Designing a Minibinder Against RsmG

A phenylalanine sits in a glycine-rich loop of RsmG, the 16S rRNA (guanine(527)-N(7))-methyltransferase from Bacillota, offering its ring to a 65-residue, three-helix minibinder. All structures and binding outcomes here are computed, reflecting predicted interface quality with no experiment behind them.

The target sequence: MTTSIFAFEFYFDFNQPISICDVGAGAGFPSIPLKIMFPQLKVTIVDSLNKRIQFLNHLASELQLQDVSFIHDRAETFGKGVYRESYDVVTARAVARLSVLSELCLPLVKKGGQFVALKSSKGEEELEEAKFAISVLGGNVTETHTFELPEDAGERQMFIIDKKRQTPKKYPRKPGTPNKTPLLEK

The starting binder: MSDEEREEQVRKIAEDLIKLAEALKAKNREVAKKFIKEIISRAVDAYDLEEEREYYLEDFEFLLQ

Predicted complex (target, then binder):
């Protein structure tokens, strides 16, 4: 009868004070529900749209959340700042190709931490396309988790990408460049 | 929407998020699904986030797995 709540719990002990950075999660989903369920998590959300950050600050005040940080910034700029390579887990969802998400996220992951990519259909094609970027950025794909959403909503994939090496200092490139010229095979 | 109306919507979202967390802990998928839909609808309306609706639904689906 017991069903798994979500794939994150399968790989991470959320009863530990794990630091999580969620890139582009404007309304705070799923990071805020996770924070409520697992109060020891340290959650950072980075988003370039100010009204999403306003919403998150208002929500966290109502919920009296501790150890949350909502950053109004571009991921490319944030990844060159003081929090570079400082997070245990970095997550992003299907707002760009995986190669682009990897350049935005891997620079934020500490060595020994993970980048978790949440993808819909075509995840295998995106993964193959992104292998070059992931390798250059210091990552290695170690797990692929596939699950089917209820009610014929389709398949989803979660990729676990271990941070094995430091990301070269030139990455992430200037804001806009990763999306405009993705880091693909030379 | 006025500032007062937005504050009330956020308060309702916060209340529903607590209930969602309780439903997730209890592994009550149907109750969790209900609150997810209500939360997203209010957030989209209160902060003019309509283009984000489907992405948020996808994000929440990982909580139901």

That ring is the target's Phe29, and binder helices 2 and 3 meet over it. Helix 1 lies along the target's Phe55, Leu59 and Met37, while helix 3 brings acidic side chains to the target's Arg52, Arg93 and Arg156. Each candidate edits the working design, the best binder so far.

Does the binder bind better with Y56F and F60G in helix 3? Yes, it is predicted to bind better. Losing its hydroxyl, binder residue 56 gives up a hydrogen bond to the target's Ala27 backbone and leaves Phe29 to lie against Gly26, Ala27 and Arg52. Binder Gly60 only grazes the target's Phe29. These contacts do not obviously explain the gain, but both edits enter the working design.

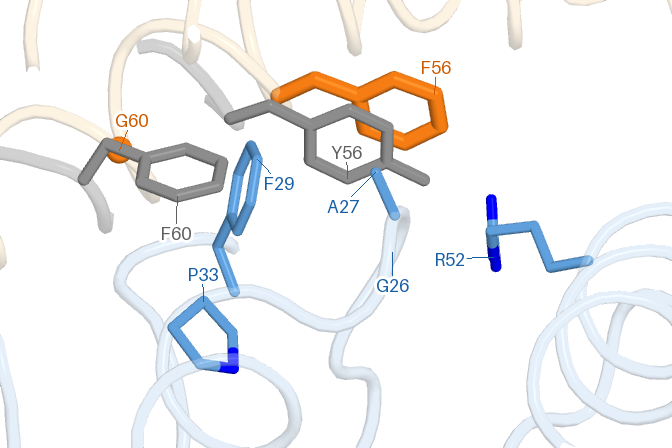
Y56F and F60G, with old side chains in gray, new in orange, and target residues including Ala27, Phe29 and Arg52 in blue. The close-ups each come from a single predicted structure, whose polar contacts are dashed; the text follows the consensus of the predictions, so the two can differ.

Does the candidate with I13F and I40L outperform the working design? No, its predicted binding is far worse. In helix 1, Phe13 meets the same target residues as isoleucine, Phe55 and Leu59, while Leu40 in helix 2 loses the target's Phe29. Added bulk finds no new partner, and even a change of branching may spoil a fit.

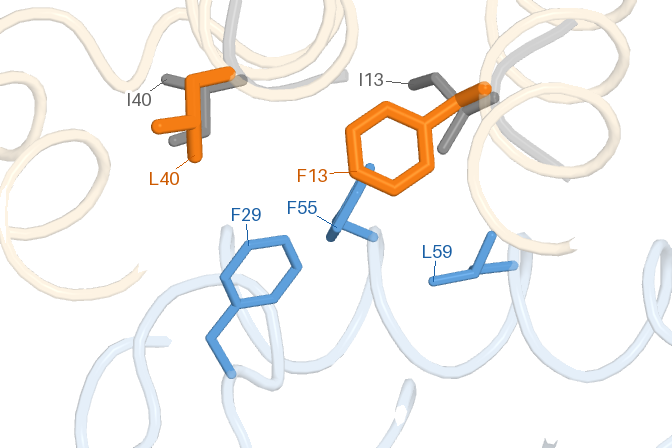
I13F and I40L beside target Phe29, Phe55 and Leu59.

What do Y47W, D59Q and F62M do to binding? They greatly impair it in the prediction. Binder Trp47 loses tyrosine's hydrogen bond to target His58, neutral Gln59 cannot keep the salt bridge to target Arg93, and Met62 holds target Leu118 but releases Phe147. Any of these losses could matter.

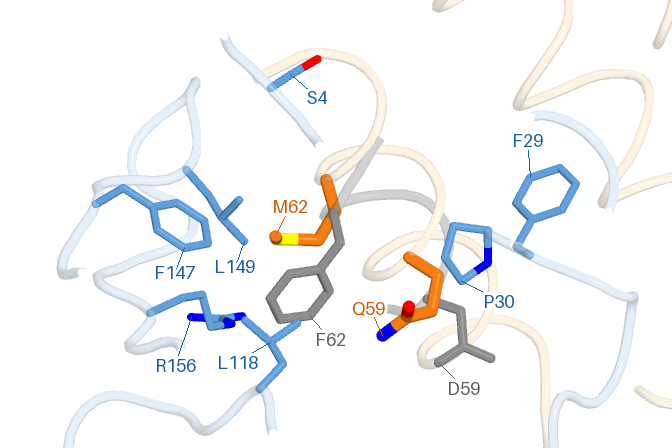
F62M and D59Q near target Phe29, Leu118 and Phe147.

Do L24G and E52L reduce affinity? Yes, predicted affinity decreases. Binder Gly24 has no side chain to rest on target Met37, and Leu52 has no charge to pair with target Arg52. The binder also sits differently, perhaps because helices 1 and 3 each lose an anchor.

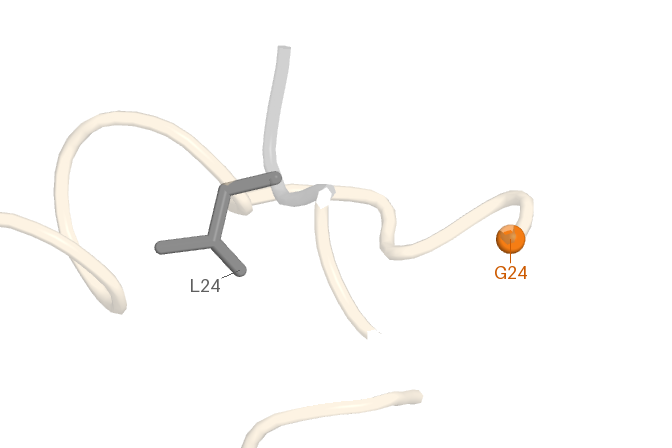
L24G, with the old binder laid onto the new pose.

What do A21Y and K27T do to the strength of the complex? They weaken the modelled complex considerably. The binder's small Ala21 fits against target Ile36, whereas tyrosine reaches Met37, which binder Leu24 and Lys25 no longer touch. The ring may be crowding out its neighbours. Thr27, in a binder loop, settles against target Ser4.

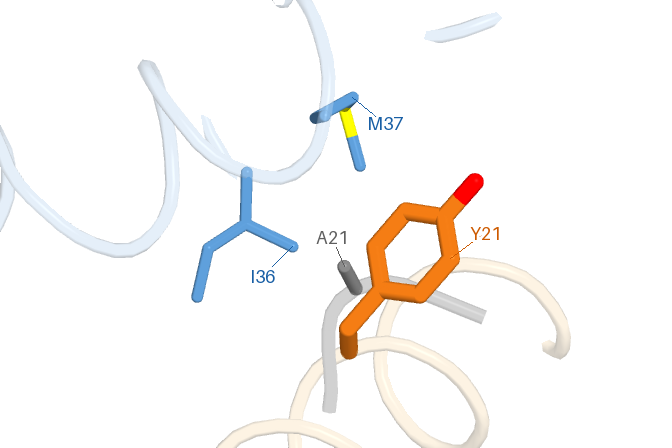
A21Y beside target Ile36 and Met37.

Is binding better with V10G, L24F and F56W? No, it is predicted to be far worse. The binder's larger rings reach further, Phe24 to target Ile5 and Pro33, and Trp56 to target Phe55. But Gly10 in helix 1 nearly abandons the target's His58, Leu59 and Glu62. New contacts elsewhere need not repay such a loss.

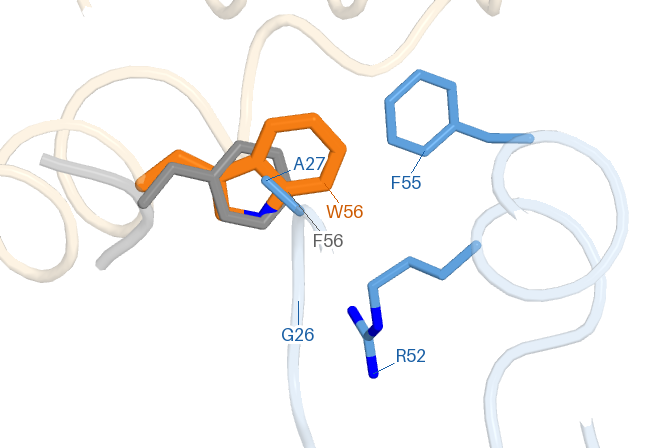
F56W among target Gly26, Ala27, Arg52 and Phe55.

Does the candidate with R29W, G60W and E61Y outperform the working design? No, it falls far behind in predicted binding. Binder residue 29 moves from target Pro150 to Thr3 and Phe6, and Tyr61 forfeits the salt bridge to target Arg156. Binder Trp60 covers target Phe29 and Pro33 as the original phenylalanine did, so refilling that space is no guarantee of improvement.

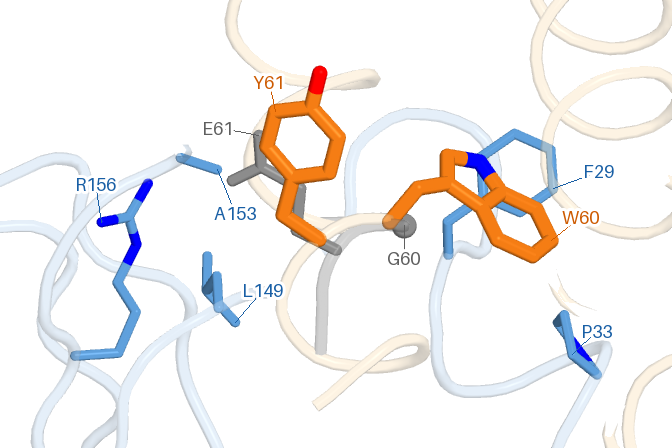
E61Y and G60W near target Phe29, Pro33, Leu149 and Arg156.

How do I13Y, K25M and Y47R affect binding? They are expected to impair it severely. Binder Tyr13 adds a hydrogen bond to the target's Ala27 backbone, and Met25 stays on target Met37. Arg47 in helix 2, however, loses tyrosine's hold on target Gln54, Phe55 and His58. A flexible cation may suit this patch poorly, with target Lys51 nearby.

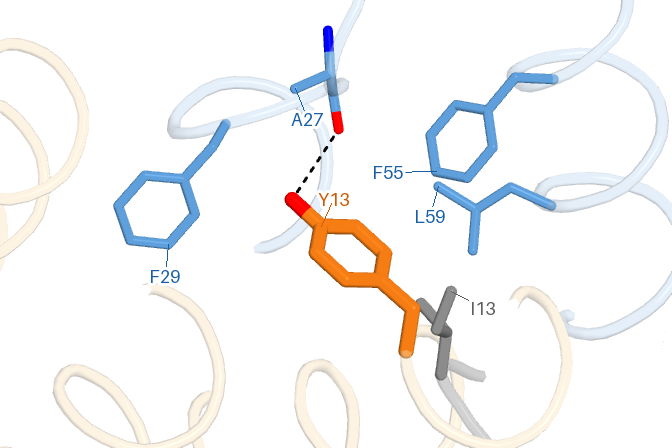
I13Y among target Ala27, Phe29, Phe55 and Leu59.

Do I13T and D59E lower affinity? No, computed affinity seems steady. Binder Thr13 still touches target Phe55 and Leu59. The longer Glu59 keeps the bridge to target Arg93 and adds hydrogen bonds to the backbone of Gly26 and Ala27. The extra bonds bring this pair no clear advantage, and neither edit is kept.

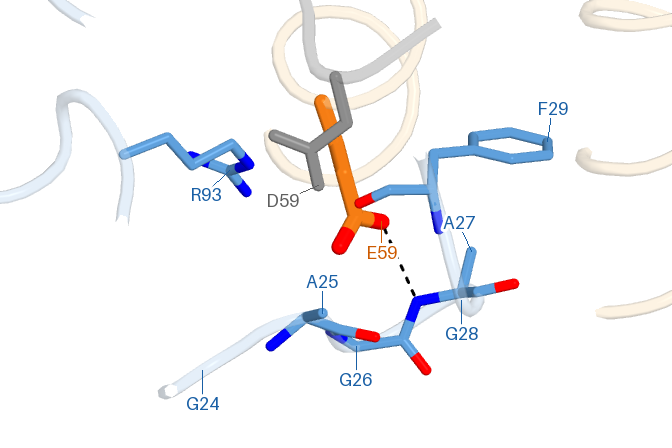
D59E beside target Gly26, Ala27, Phe29 and Arg93.

What do Y47E and L49M do to the strength of the complex? They are predicted to strengthen it. Binder Glu47 keeps target Phe55 and trades the His58 hydrogen bond for one from its own backbone to target Lys51. Met49, in the following loop, merely brushes target Arg52. The benefit may lie elsewhere, as binder Val10 gains target Phe55 and binder Leu20 gains target Phe29. Both edits are carried forward.

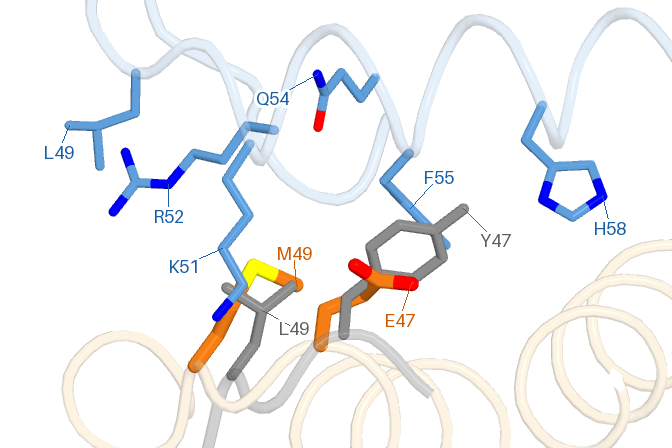
Y47E and L49M near target Lys51, Arg52, Phe55 and His58.

Does the candidate with E7D and K34E outperform this working design? No, it underperforms in predicted binding. Binder Asp7 still meets target His58, and residue 34 has no stable partner before or after. Yet binder Arg29 and Lys33 lose hydrogen bonds to the target backbone at Glu148 and Pro150, possibly an indirect effect of reversing a charge on their helix.

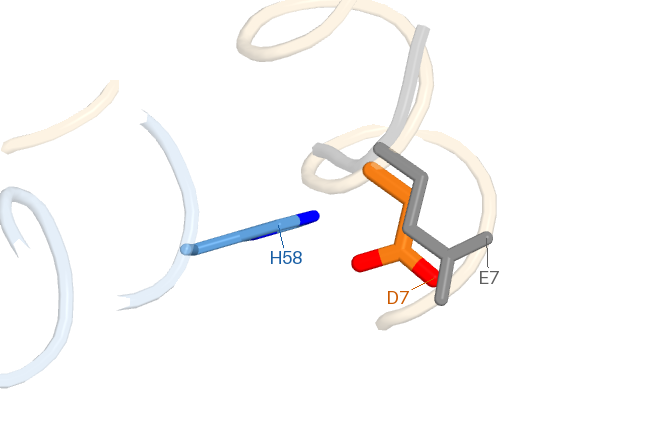
E7D beside target His58.

What happens to binding with A14L, E30M and D59E? The prediction is far worse. No reliable placement of the binder emerges, so there are no new contacts to interpret. Since Glu59 was tolerated earlier, one suspect is the extra bulk at binder position 14, where alanine sits against target Leu63.

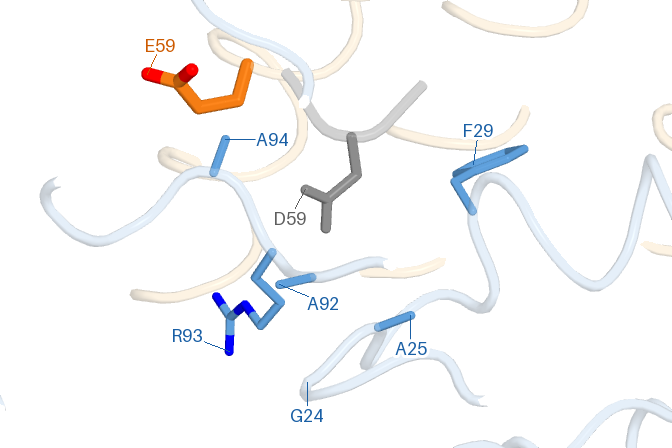
D59E near target Phe29, Arg93 and Ala94, with the candidate laid onto the earlier pose.

Do I13A, L17N and E47Y reduce affinity? No, predicted affinity increases. Binder Ala13 retains target Phe55, while Asn17 only skims the hydrophobic patch that leucine occupied. The restored Tyr47 regains target Gln54 and the His58 hydrogen bond, and binder Asp48 gains a salt bridge to target Lys51. Smaller side chains may let helix 1 settle, though no edit is tested alone. All three join the working design.

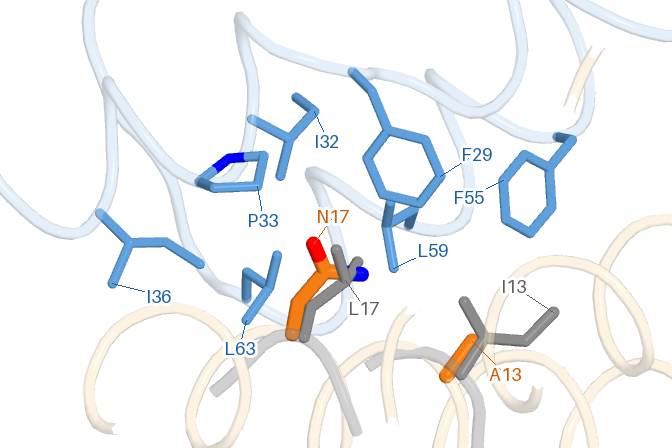
L17N and I13A among target Phe29, Pro33, Phe55 and Leu59.

What do M49W and D59W do to the strength of the complex? They sharply weaken it in the model. Binder Trp49 touches the same target residues as methionine. Binder Trp59 gains a hydrogen bond to the target's Phe29 backbone but loses the Arg93 salt bridge, suggesting that charge serves better than bulk here.

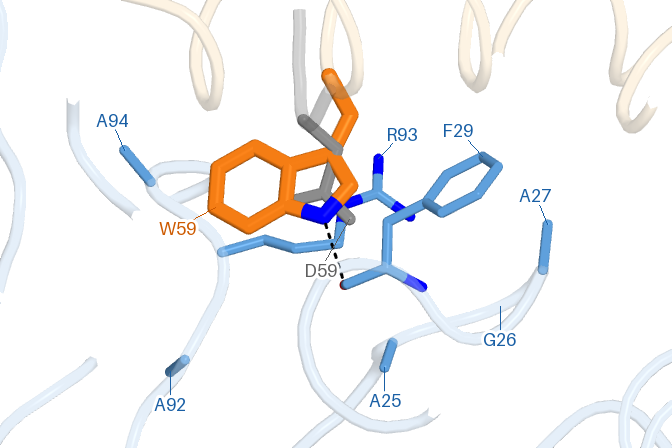
D59W beside target Phe29 and Arg93.

Does the binder bind better with E30I, E52D and E61K? No, predicted binding is about the same. Binder Ile30 removes a repulsion with target Glu151, and Asp52 keeps the bridge to target Arg52, but Lys61 turns attraction to target Arg156 into repulsion. The effects may cancel, and the working design stands.

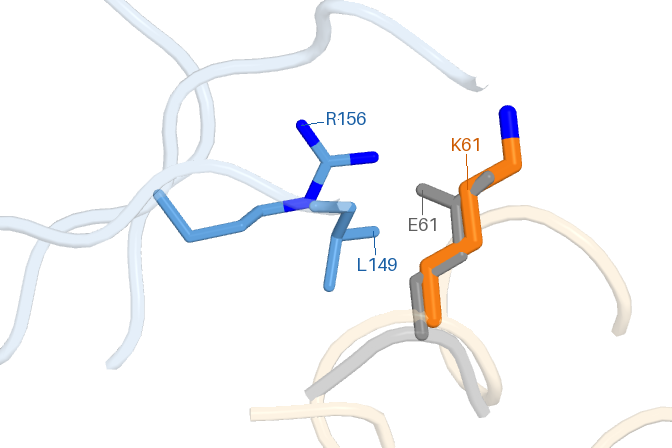
E61K beside target Leu149 and Arg156.

Does the candidate with R6I, F56Y and F62R outperform the working design? No, it is predicted to bind less well. Binder residue 6 remains peripheral, and Tyr56 adds contact with target Arg52. The likelier cost is binder Arg62, which leaves phenylalanine's place against target Leu118 and Phe147 and brings positive charge near Arg93.

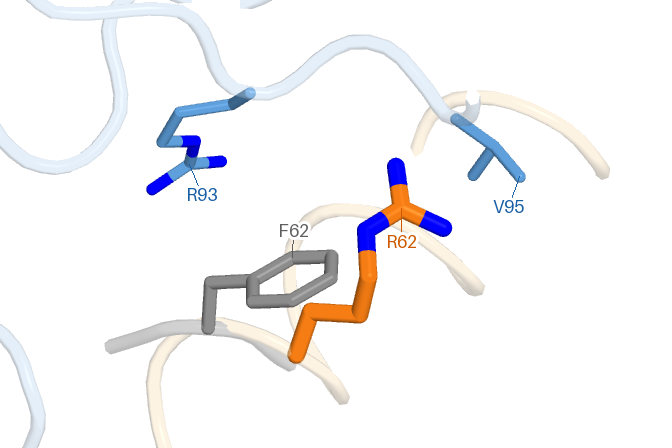
F62R near target Arg93 and Val95, with the old binder laid onto the new pose.

The best design therefore carries I13A, L17N, L49M, Y56F and F60G, with its original Tyr47 restored. Its interface is confidently modelled, and it is predicted to bind far better than the start.

Its sequence: MSDEEREEQVRKAAEDNIKLAEALKAKNREVAKKFIKEIISRAVDAYDMEEEREYFLEDGEFLLQ

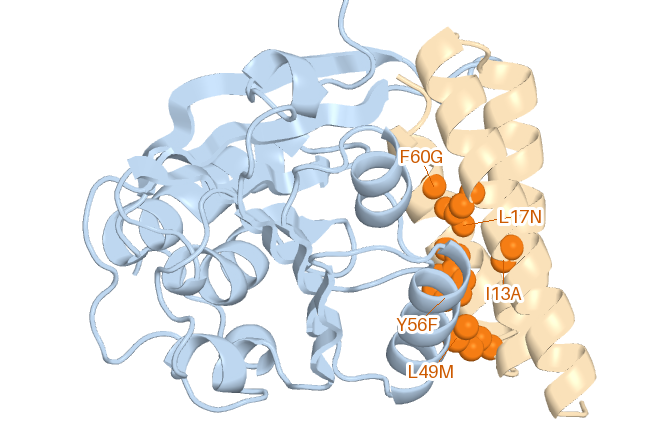
The final complex, with the target pale blue, the binder pale orange and side chains that differ from the start as orange spheres.

So what does this target want? The predictions favor hydrophobic cover for its two central rings: binder Leu20, Ile36, Ile39, Ile40 and Leu63 around target Phe29, and binder Val10, Ala13, Ala43 and Tyr47 around target Phe55. Glutamate also serves at binder position 47. They favor binder Leu24 against target Met37, and phenylalanines at binder positions 56 and 62, facing the target's glycine-rich loop and Phe147 respectively. Acids at binder positions 48, 52 and 59 complement target Lys51, Arg52 and Arg93.

Because the edits come in groups, the lesson at each position is an inference. Still, the predictions favor keeping binder positions 13, 14, 21 and 60 small, and they argue against glycine at 10 or 24, arginine at 47 or 62, and removing the negative charge at 52 or 59.